Biochemist: What is the starting design, and how does it sit? The target is a methylated-DNA--[protein]-cysteine S-methyltransferase from Pseudomonadota: MTARRSAHRIEENPAIQAIWDVVAQIPAGTVSTYGDVARAAGLPGRARQAGYALKHTPDGLHLPWHRVVGAGGKIVFPPGSSAFREQARRLRAEGVKVENGRVPRSALRLERLRGD

The binder is an antibody Fv: VH: EVQLQQSGPELVQPGASVKISCKTSGYIFTGDLMHWVKQSHGKSLEWIGGIYPYDGKTSYKQSFKDKATLTVDKSSSTAYMELNSLTSEDSAVYYCATQKFDYWGQGTLVTVSA VL: DILLTQSPAILSVSPGERVSFSCRASQSIFRLLHWFQQRINGSPRLLIEYASTLRSGIPSRFSGSGSGTDFTLTINSVESEDIADYYCQQMFSKPLTFGSGTKLEIK

A model of the two together, with the target as the first chain:
């Protein structure tokens, strides 16, 4: 099943495709922020666009969306929501601590999105 | 170093079942989906399905839903695929592969002979 | 299911020549396509991800291009170690599918 409104136009957008590529390279056990993902995709200052791209991921791509967090390691979904619980669950499955809706600074991987 | 080590070749009779293992090391097993792929002799690769090791959640290509069963043992970092009700059409090399398809097992030859 | 059609089935070239492999999708998959190399008796080896991103450790003579439905893998100067089958794979929609393959031979 695919999201139908606007989905074909977003999939044609090279910026969205660049964001998907960056997110796919985030290693298990680490996280990056929406802002850093956008910057690594060549879209500095476009954190909202990174969030939009992740919302519209094709079902065959198996993108590690859970490895993307807000500033300071914050899970941006409302506490208690199903999305919050699923992200926390997937992060814990990779050995990343989730406390008070945040992941530790040691899990943040800023420089590796561009180098390796 | 990431390694996926599959169990050895199987020679089996029609109607039997076989269970192939894929023992992994060098990465976080529970964090990545594991794919299974079939390659019949002289033919292309065919995706069978995948399993998320943390919770055992699976997805299958429809044609394999009644043929293959994917499981994991988290304590040994090992994925398994069981093929049931084998016929000659199931004779193939079977591979496990990591989520990004960047690491593959060496393949397991299954030969079904009368 | 998304069909990937690779052509030609066999490419025969001399060492040092430039060779290109074609993969055509039955619908747009944008750039969500991978290329693999499989040597005789070997497992598939990921060469190119997302149509054009060269995998770490793959020689720079390999490159990929295309988006939408038409994709190309290029070896700009073929070496004898490149003798293999080459497959494309789409990552857009389940079930994931592979092309039929192109065999590279060296004259």
């Amino acid at each position: 099943m695919t999201a139908r409104r606007s989905a074909h136009r977003i999939e044609e957008n090279p910026a969205i495709q660049a964001i998907w590529d960056v997110v796919a390279q985030i290693p298990a056990g680490t996280v990056s922020t929406y802002g850093d993902v956008a910057r690594a995709a060549g879209l500095p200052g476009r954190a909202r666009q990174a969030g939009y791209a992740l919302k519209h991921t094709p079902d065959g791509l198996h993108l590690p969306w859970h490895r993307v967090v807000g500033a300071g390691g914050k899970i941006v979904f409302p506490p208690g929501s199903s999305a919050f619980r699923e992200q926390a669950r997937r992060l814990r499955a990779e050995g990343v601590k989730v406390e008070n809706g945040r992941v530790p600074r040691s899990a943040l991987r800023l420089e590796r999105l561009r180098g390796d | 170093e990431v390694q996926l080590q599959q169990s050895g070749p199987e020679l089996v009779q029609p109607g039997a079942s076989v269970k192939i293992s894929c023992k992994t090391s060098g990465y976080i097993f529970t964090g990545d989906l594991m794919h299974w792929v079939k390659q019949s002799h002289g033919k292309s690769l065919e995706w069978i399905g995948g399993i998320y090791p943390y919770d055992g959640k699976t997805s299958y290509k429809q044609s394999f839903k009644d043929k293959a069963t994917l499981t994991v043992d988290k304590s040994s970092s090992t994925a398994y695929m069981e093929l049931n009700s084998l016929t000659s059409e199931d004779s193939a090399v079977y591979y496990c592969a990591t989520q990004k398809f960047d690491y593959w097992g060496q393949g397991t030859l299954v030969t079904v002979s009368a | 299911d998304i069909l990937l059609t690779q052509s030609p089935a066999i490419l025969s070239v001399s060492p040092g020549e430039r060779v290109s492999f074609s993969c055509r999708a039955s619908q747009s998959i944008f750039r969500l396509l991978h290329w693999f190399q499989q040597r005789i008796n070997g497992s598939p080896r990921l060469l190119i991800e997302y149509a054009s991103t060269l995998r770490s450790g793959i020689p720079s003579r390999f490159s990929g291009s295309g988006s939408g439905t038409d994709f190309t893998l290029t070896i700009n100067s073929v070496e004898s170690e490149d003798i293999a089958d080459y497959y494309c794979q789409q990552m857009f929609s389940k079930p994931l599918t592979f092309g039929s393959g192109t065999k590279l031979e060296i004259k």

Structural biologist: Numbering runs sequentially along each chain; residues marked heavy or light are the antibody's, and the rest are the target's. The heavy chain meets Ala28, Arg67 and the helix bearing Arg89 and Ala93. The light chain covers Glu11 to Ala24, and both reach the loop from Pro58 to His62. All structures and binding outcomes here are computational estimates, with no measurement behind them.

Biochemist: Heavy tyrosine 54, in CDR-H2, rests against Arg89 and Ala93. What happens when it becomes glycine?

Structural biologist: Computed binding goes down, and the variant has no reliable pose. Glycine probably leaves that helix surface uncovered and loosens the loop.

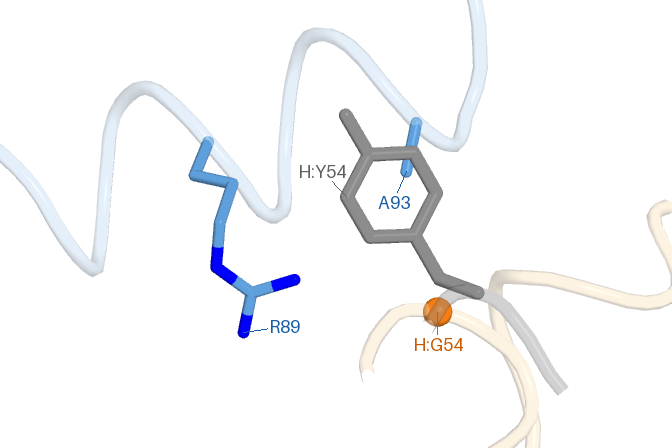
Heavy tyrosine 54 to glycine near Arg89 and Ala93, with the old side chain gray, the new residue orange and target residues blue. Throughout, dashed lines are the polar contacts of just the one model drawn; some don't hold up in repeat predictions, and the text doesn't count them.

Biochemist: And heavy lysine 100 to leucine? This CDR-H3 lysine only grazes Ala24 and Gln25.

Structural biologist: It is predicted to bind worse, and its placement is uncertain. Such faint contacts hardly explain the loss, though the polar surroundings may suit lysine better.

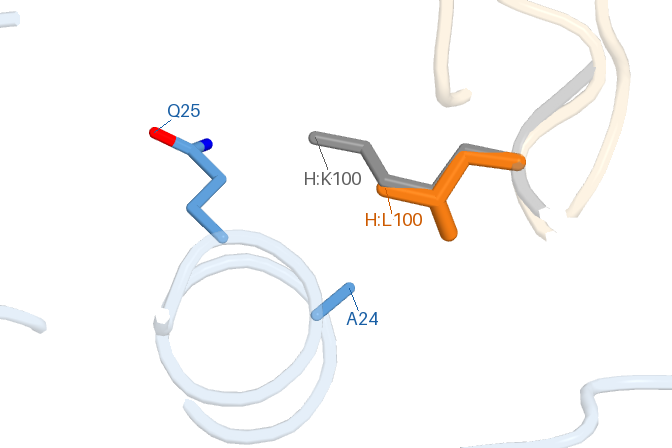
Heavy lysine 100 to leucine, laid onto the earlier pose beside Ala24 and Gln25.

Biochemist: What about heavy tyrosine 54 to phenylalanine, at the contact with Arg89 and Ala93?

Structural biologist: Computed binding goes up, making this the incumbent, my term for the best so far. The ring keeps both partners, although light Lys94 stops packing on His62. Presumably the ring is what matters, and the hydroxyl is costly to shield from water.

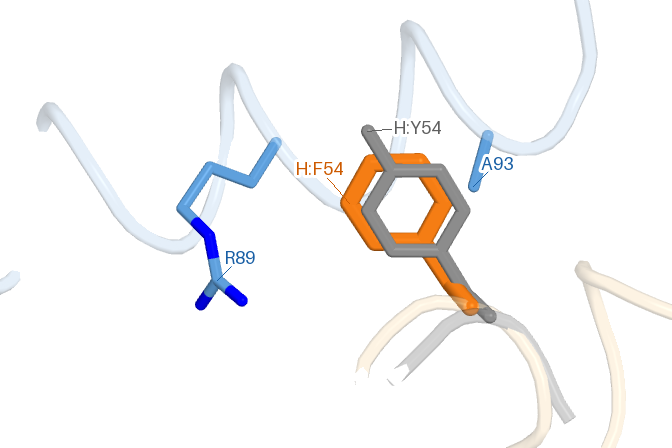
Heavy tyrosine 54 to phenylalanine beside Arg89 and Ala93.

Biochemist: Nearby, heavy tyrosine 52 leans on Arg90. How does histidine fare?

Structural biologist: That variant is expected to be a weaker binder. Histidine scarcely reaches Arg90, which suggests that a smaller, more polar ring offers the arginine too little surface.

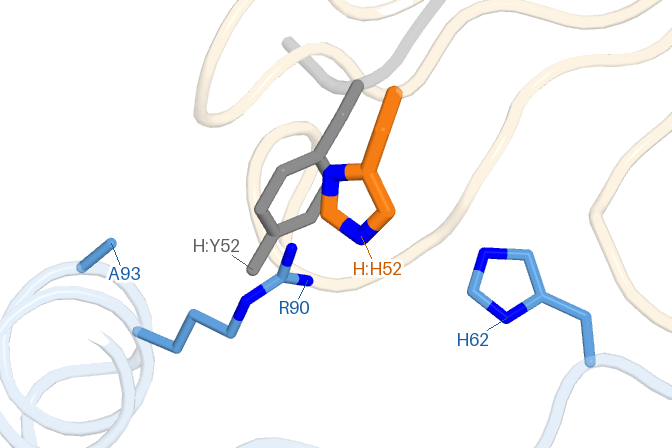
Heavy tyrosine 52 to histidine, with His62, Arg90 and Ala93.

Biochemist: Suppose we take heavy phenylalanine 54 to arginine, where the ring covers Arg89 and Ala93.

Structural biologist: It is predicted to bind far worse, with no dependable pose. A positive charge beside Arg89 and Arg90 is probably repelled, and the aromatic packing is given up too.

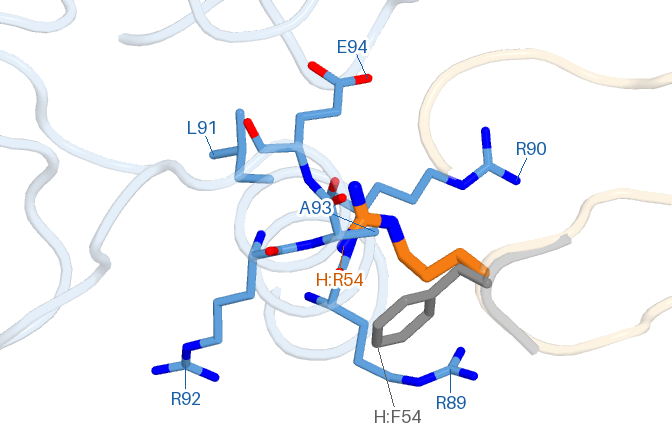
Heavy phenylalanine 54 to arginine, laid onto the earlier pose beside Arg89 through Glu94.

Biochemist: In CDR-H1, heavy threonine 30 hydrogen-bonds to the backbone of Ala93. What does isoleucine do?

Structural biologist: Computed binding goes up sharply, and this becomes the incumbent. Isoleucine packs against Ala93, while heavy Tyr52 gains His62 and light Tyr50 loses Leu61. Nonpolar contact with the alanine seems worth more than a hydrogen bond that water could also supply.

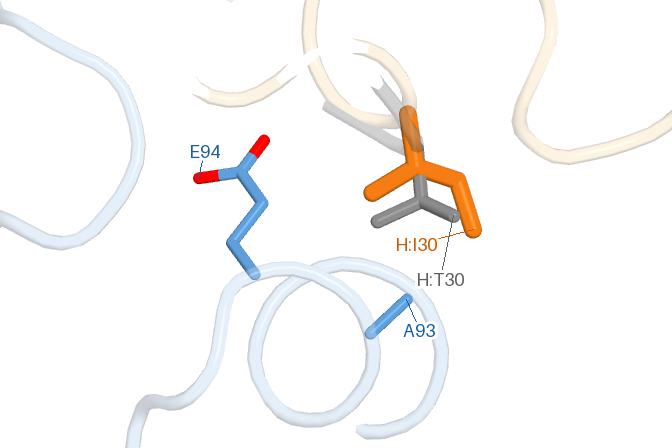
Heavy threonine 30 to isoleucine beside Ala93 and Glu94.

Biochemist: Light phenylalanine 92, in CDR-L3, touches Glu11 and Pro58 and bonds backbone to backbone with Gly60. What if it is tyrosine?

Structural biologist: Predicted binding is about the same, so the incumbent stays. Tyrosine keeps Pro58 and the Gly60 bond but loses Glu11, a contact that apparently matters little here.

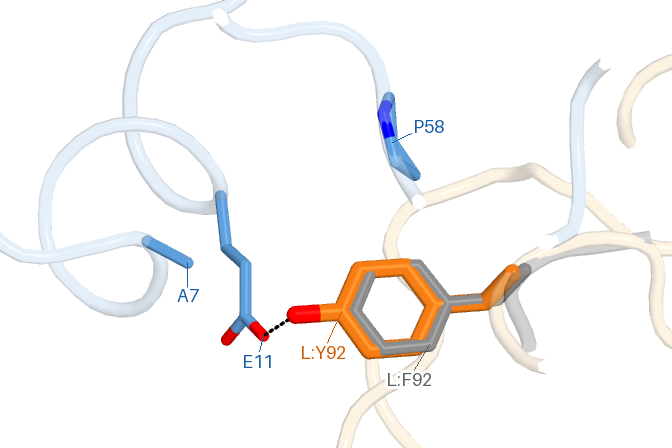
Light phenylalanine 92 to tyrosine, with Ala7, Glu11 and Pro58.

Biochemist: How about heavy isoleucine 28 to leucine? The isoleucine lies against Ala28 and Glu94.

Structural biologist: The replacement is computed to be unfavorable. Leucine has the same partners, so the contacts don't explain it; isoleucine's branch near the backbone may simply fit better.

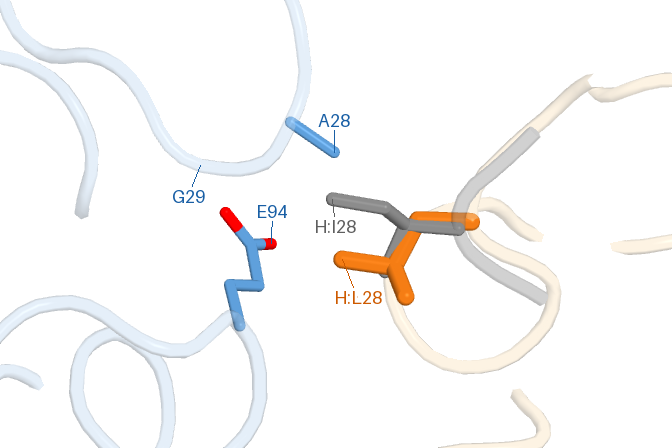
Heavy isoleucine 28 to leucine, with Ala28, Gly29 and Glu94.

Biochemist: Heavy glutamine 99 packs on His62 and hydrogen-bonds to its backbone. What happens with alanine?

Structural biologist: Computed binding hardly moves, and the glutamine stays. Alanine makes no lasting contact, while light Arg31 gains a backbone hydrogen bond to Gln17. Either that compensates or the glutamine contributes little.

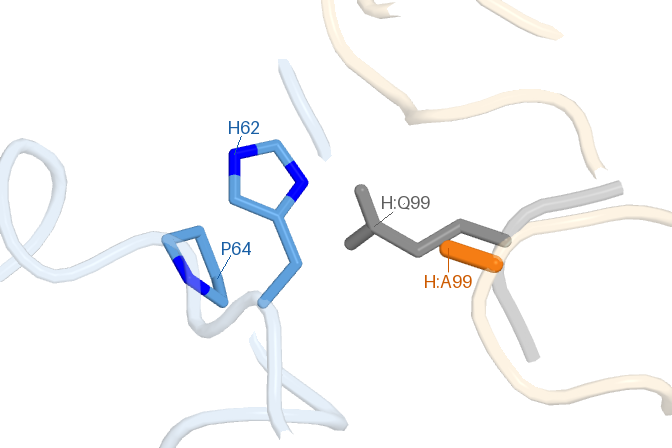
Heavy glutamine 99 to alanine near His62 and Pro64.

Biochemist: And heavy glycine 31 to arginine? The glycine's backbone accepts a hydrogen bond from Arg67.

Structural biologist: We expect a much weaker binder, with no trustworthy pose. A long, positive side chain probably crowds this close approach and repels Arg67.

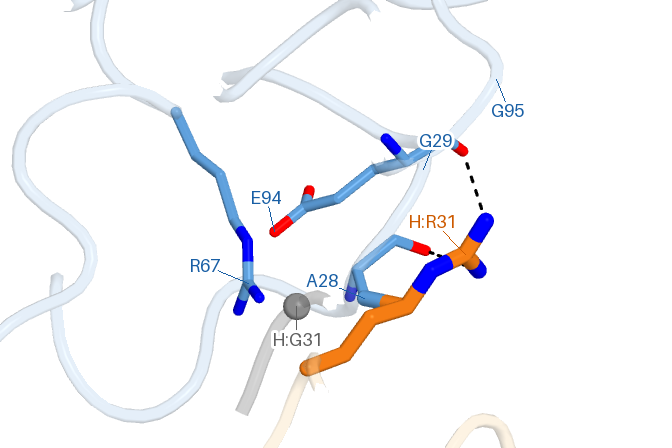
Heavy glycine 31 to arginine, with Ala28, Gly29, Arg67, Glu94 and Gly95.

Biochemist: Consider light phenylalanine 92 to lysine, where the ring meets Glu11 and Pro58 and the backbone meets Gly60.

Structural biologist: This is predicted to bind better and takes over as incumbent. The ring's packing disappears, but the backbone now bonds with both Asp59 and Gly60. Light Phe30 also gains Trp20, and light Met91 packs on Leu61. The loops may nest more closely without a ring. Nearby acidic residues could favor lysine, though no salt bridge appears.

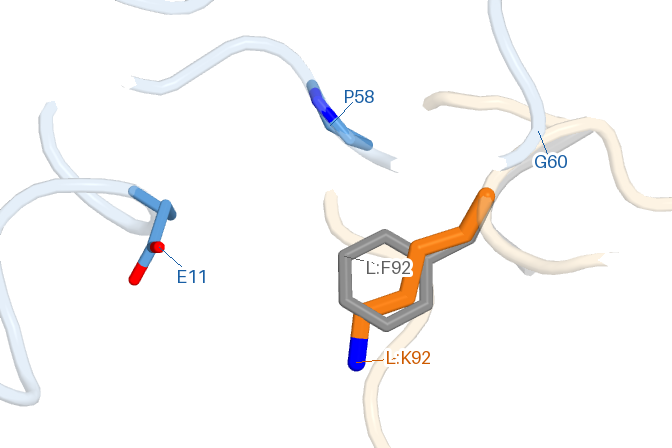
Light phenylalanine 92 to lysine, with Glu11, Pro58 and Gly60.

Biochemist: Light leucine 32, in CDR-L1, sits among Trp20, Pro58 and Leu61. What does alanine give?

Structural biologist: Computed binding goes down. Alanine has no stable contact, and other links vanish: heavy Lys100's hydrogen bond to Gln25, light Met91's packing on Leu61 and light Lys92's bond with Asp59. Filling this hydrophobic patch probably steadies the wider interface.

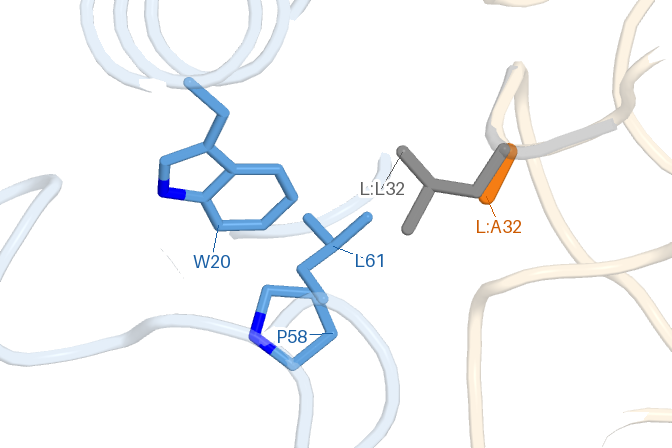
Light leucine 32 to alanine, with Trp20, Pro58 and Leu61.

Biochemist: What about heavy leucine 33 to proline? The leucine rests on His62.

Structural biologist: The replacement is computed to be neutral and is not kept. Proline still meets His62, though light Phe30 loses Gln17. A compact nonpolar residue seems sufficient.

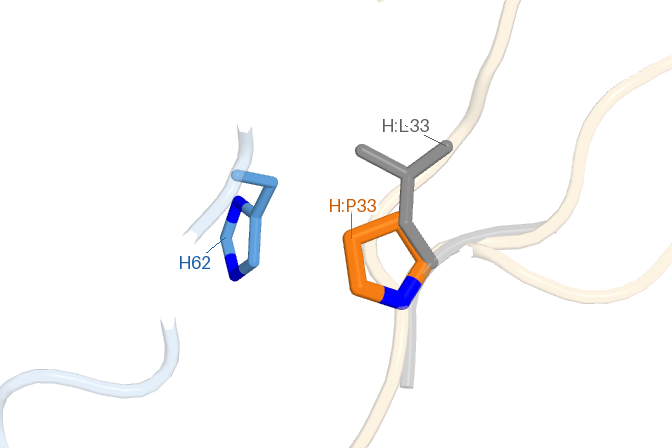
Heavy leucine 33 to proline beside His62.

Biochemist: Heavy tyrosine 52 now packs on both His62 and Arg90. How does glutamine do?

Structural biologist: It is predicted to bind worse. Glutamine only brushes those residues, and light Met91 loses its packing on Leu61. Light Tyr50 regains Leu61 and light Lys94 hydrogen-bonds to His62, apparently without making up the difference. Together with histidine, this points to a need for a large aromatic face.

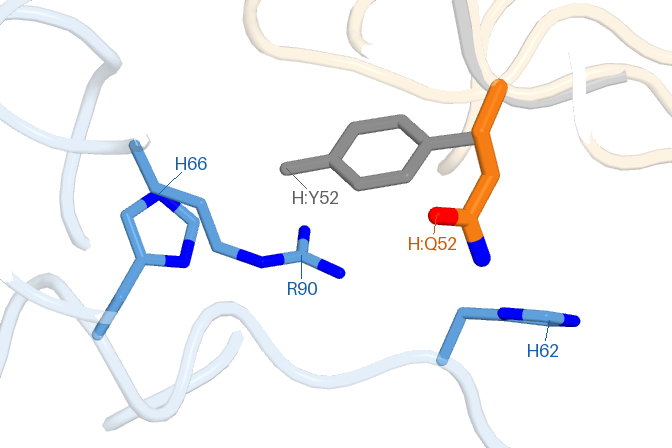
Heavy tyrosine 52 to glutamine, with His62, His66 and Arg90.

Biochemist: In CDR-L2, light tyrosine 50 lies against Asp21 and Ala24. What if it becomes serine?

Structural biologist: Computed binding is essentially level, so the incumbent holds. Serine hydrogen-bonds to Asp21 and light Arg31 forms a salt bridge with it, while light Met91 stops packing on Leu61. Polar gains plausibly offset the lost packing.

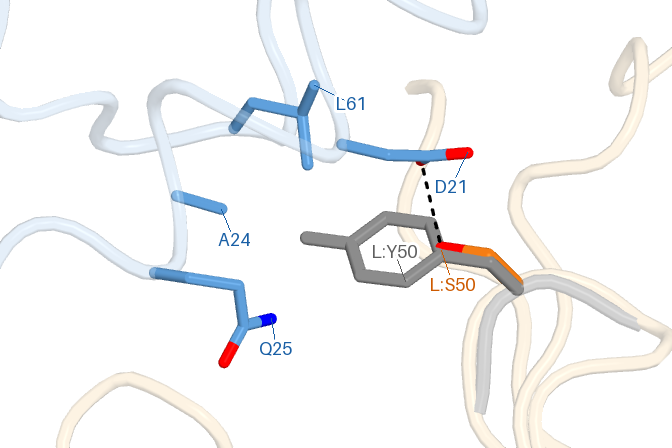
Light tyrosine 50 to serine, with Asp21, Ala24, Gln25 and Leu61.

Biochemist: And light leucine 32 to tyrosine, in the patch of Trp20, Pro58 and Leu61?

Structural biologist: It is expected to bind about equally well, and leucine stays. Tyrosine keeps Trp20 and Leu61 but not Pro58. Light Arg31 gains a salt bridge with Asp21, and heavy Asp55 no longer sits near the like-charged Glu86. However, light Phe30 loses Trp20 and light Met91 loses its backbone bond with Leu61. Unlike alanine, the ring seems to fill the patch adequately.

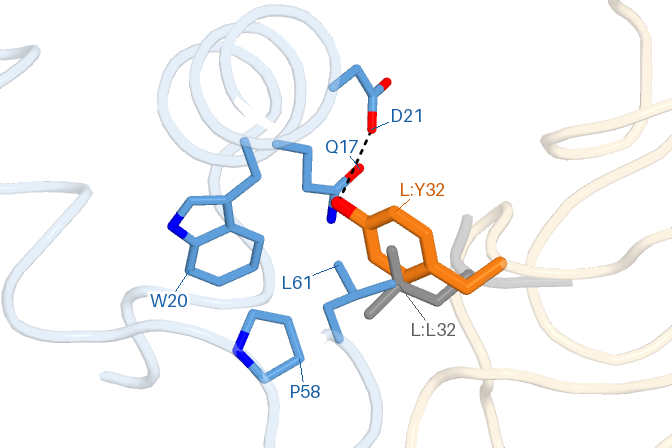
Light leucine 32 to tyrosine, with Gln17, Trp20, Asp21, Pro58 and Leu61.

Biochemist: What does heavy isoleucine 30 to valine do to the packing on Ala93?

Structural biologist: Predicted binding is much the same, and isoleucine is retained. Valine still covers Ala93, and heavy Gln99 adds a hydrogen bond to His62. Valine is shaped like the original threonine, which suggests that nonpolar character matters more here than length.

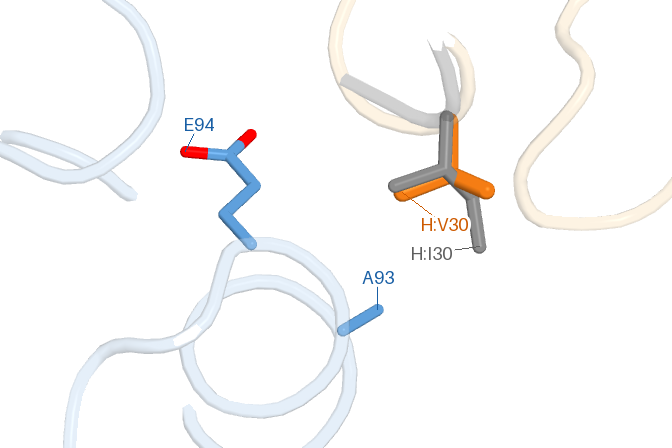
Heavy isoleucine 30 to valine beside Ala93 and Glu94.

Biochemist: Light phenylalanine 30 spreads over Glu11, Glu12, Gln17 and Trp20. What about lysine?

Structural biologist: That replacement is computed to be unfavorable. Lysine touches only Glu11, without a salt bridge, and light Lys94 loses its packing on Asp59. Despite the glutamates, broad coverage appears more useful here than opposite charge.

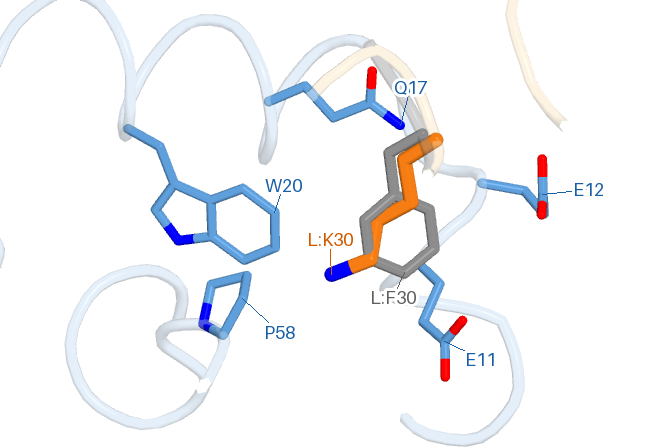
Light phenylalanine 30 to lysine, with Glu11, Glu12, Gln17, Trp20 and Pro58.

Biochemist: Which design comes out best overall?

Structural biologist: The one combining heavy tyrosine 54 to phenylalanine, heavy threonine 30 to isoleucine and light phenylalanine 92 to lysine. It has a confidently modelled interface and is predicted to bind far better than the start: VH: EVQLQQSGPELVQPGASVKISCKTSGYIFIGDLMHWVKQSHGKSLEWIGGIYPFDGKTSYKQSFKDKATLTVDKSSSTAYMELNSLTSEDSAVYYCATQKFDYWGQGTLVTVSA VL: DILLTQSPAILSVSPGERVSFSCRASQSIFRLLHWFQQRINGSPRLLIEYASTLRSGIPSRFSGSGSGTDFTLTINSVESEDIADYYCQQMKSKPLTFGSGTKLEIK

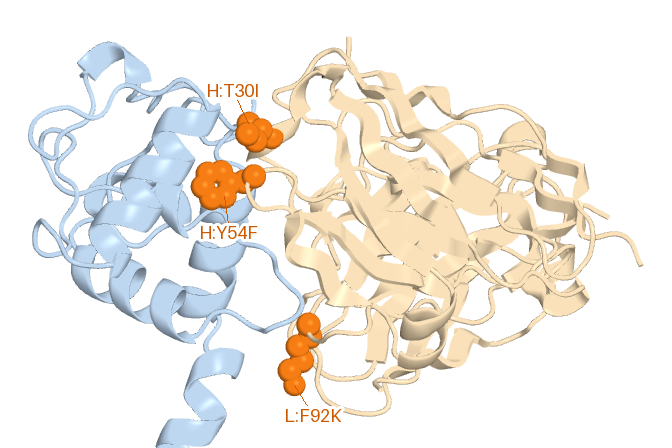
The final complex, target pale blue and binder pale orange, with side chains that differ from the start as orange spheres.

Biochemist: So what does this target want from a binder?

Structural biologist: The predictions favor nonpolar cover on the helix from Arg89 to Glu94: isoleucine or valine at heavy 30, phenylalanine at heavy 54, tyrosine at heavy 52 and isoleucine at heavy 28. They favor keeping heavy Gly31 by Arg67, which forms a salt bridge with heavy Asp32, and keeping heavy Lys100 by Gln25.

On the light chain, they favor phenylalanine at 30 and leucine or tyrosine at 32, around Trp20, and lysine at 92, whose backbone pairs with Asp59 and Gly60. Heavy 33, heavy 99 and light 50 each tolerate the replacement tried.

They argue against placing arginine beside the target's arginines, stripping the bulk from heavy 54 or light 32, and trading the rings at heavy 52 or light 30 for more polar side chains.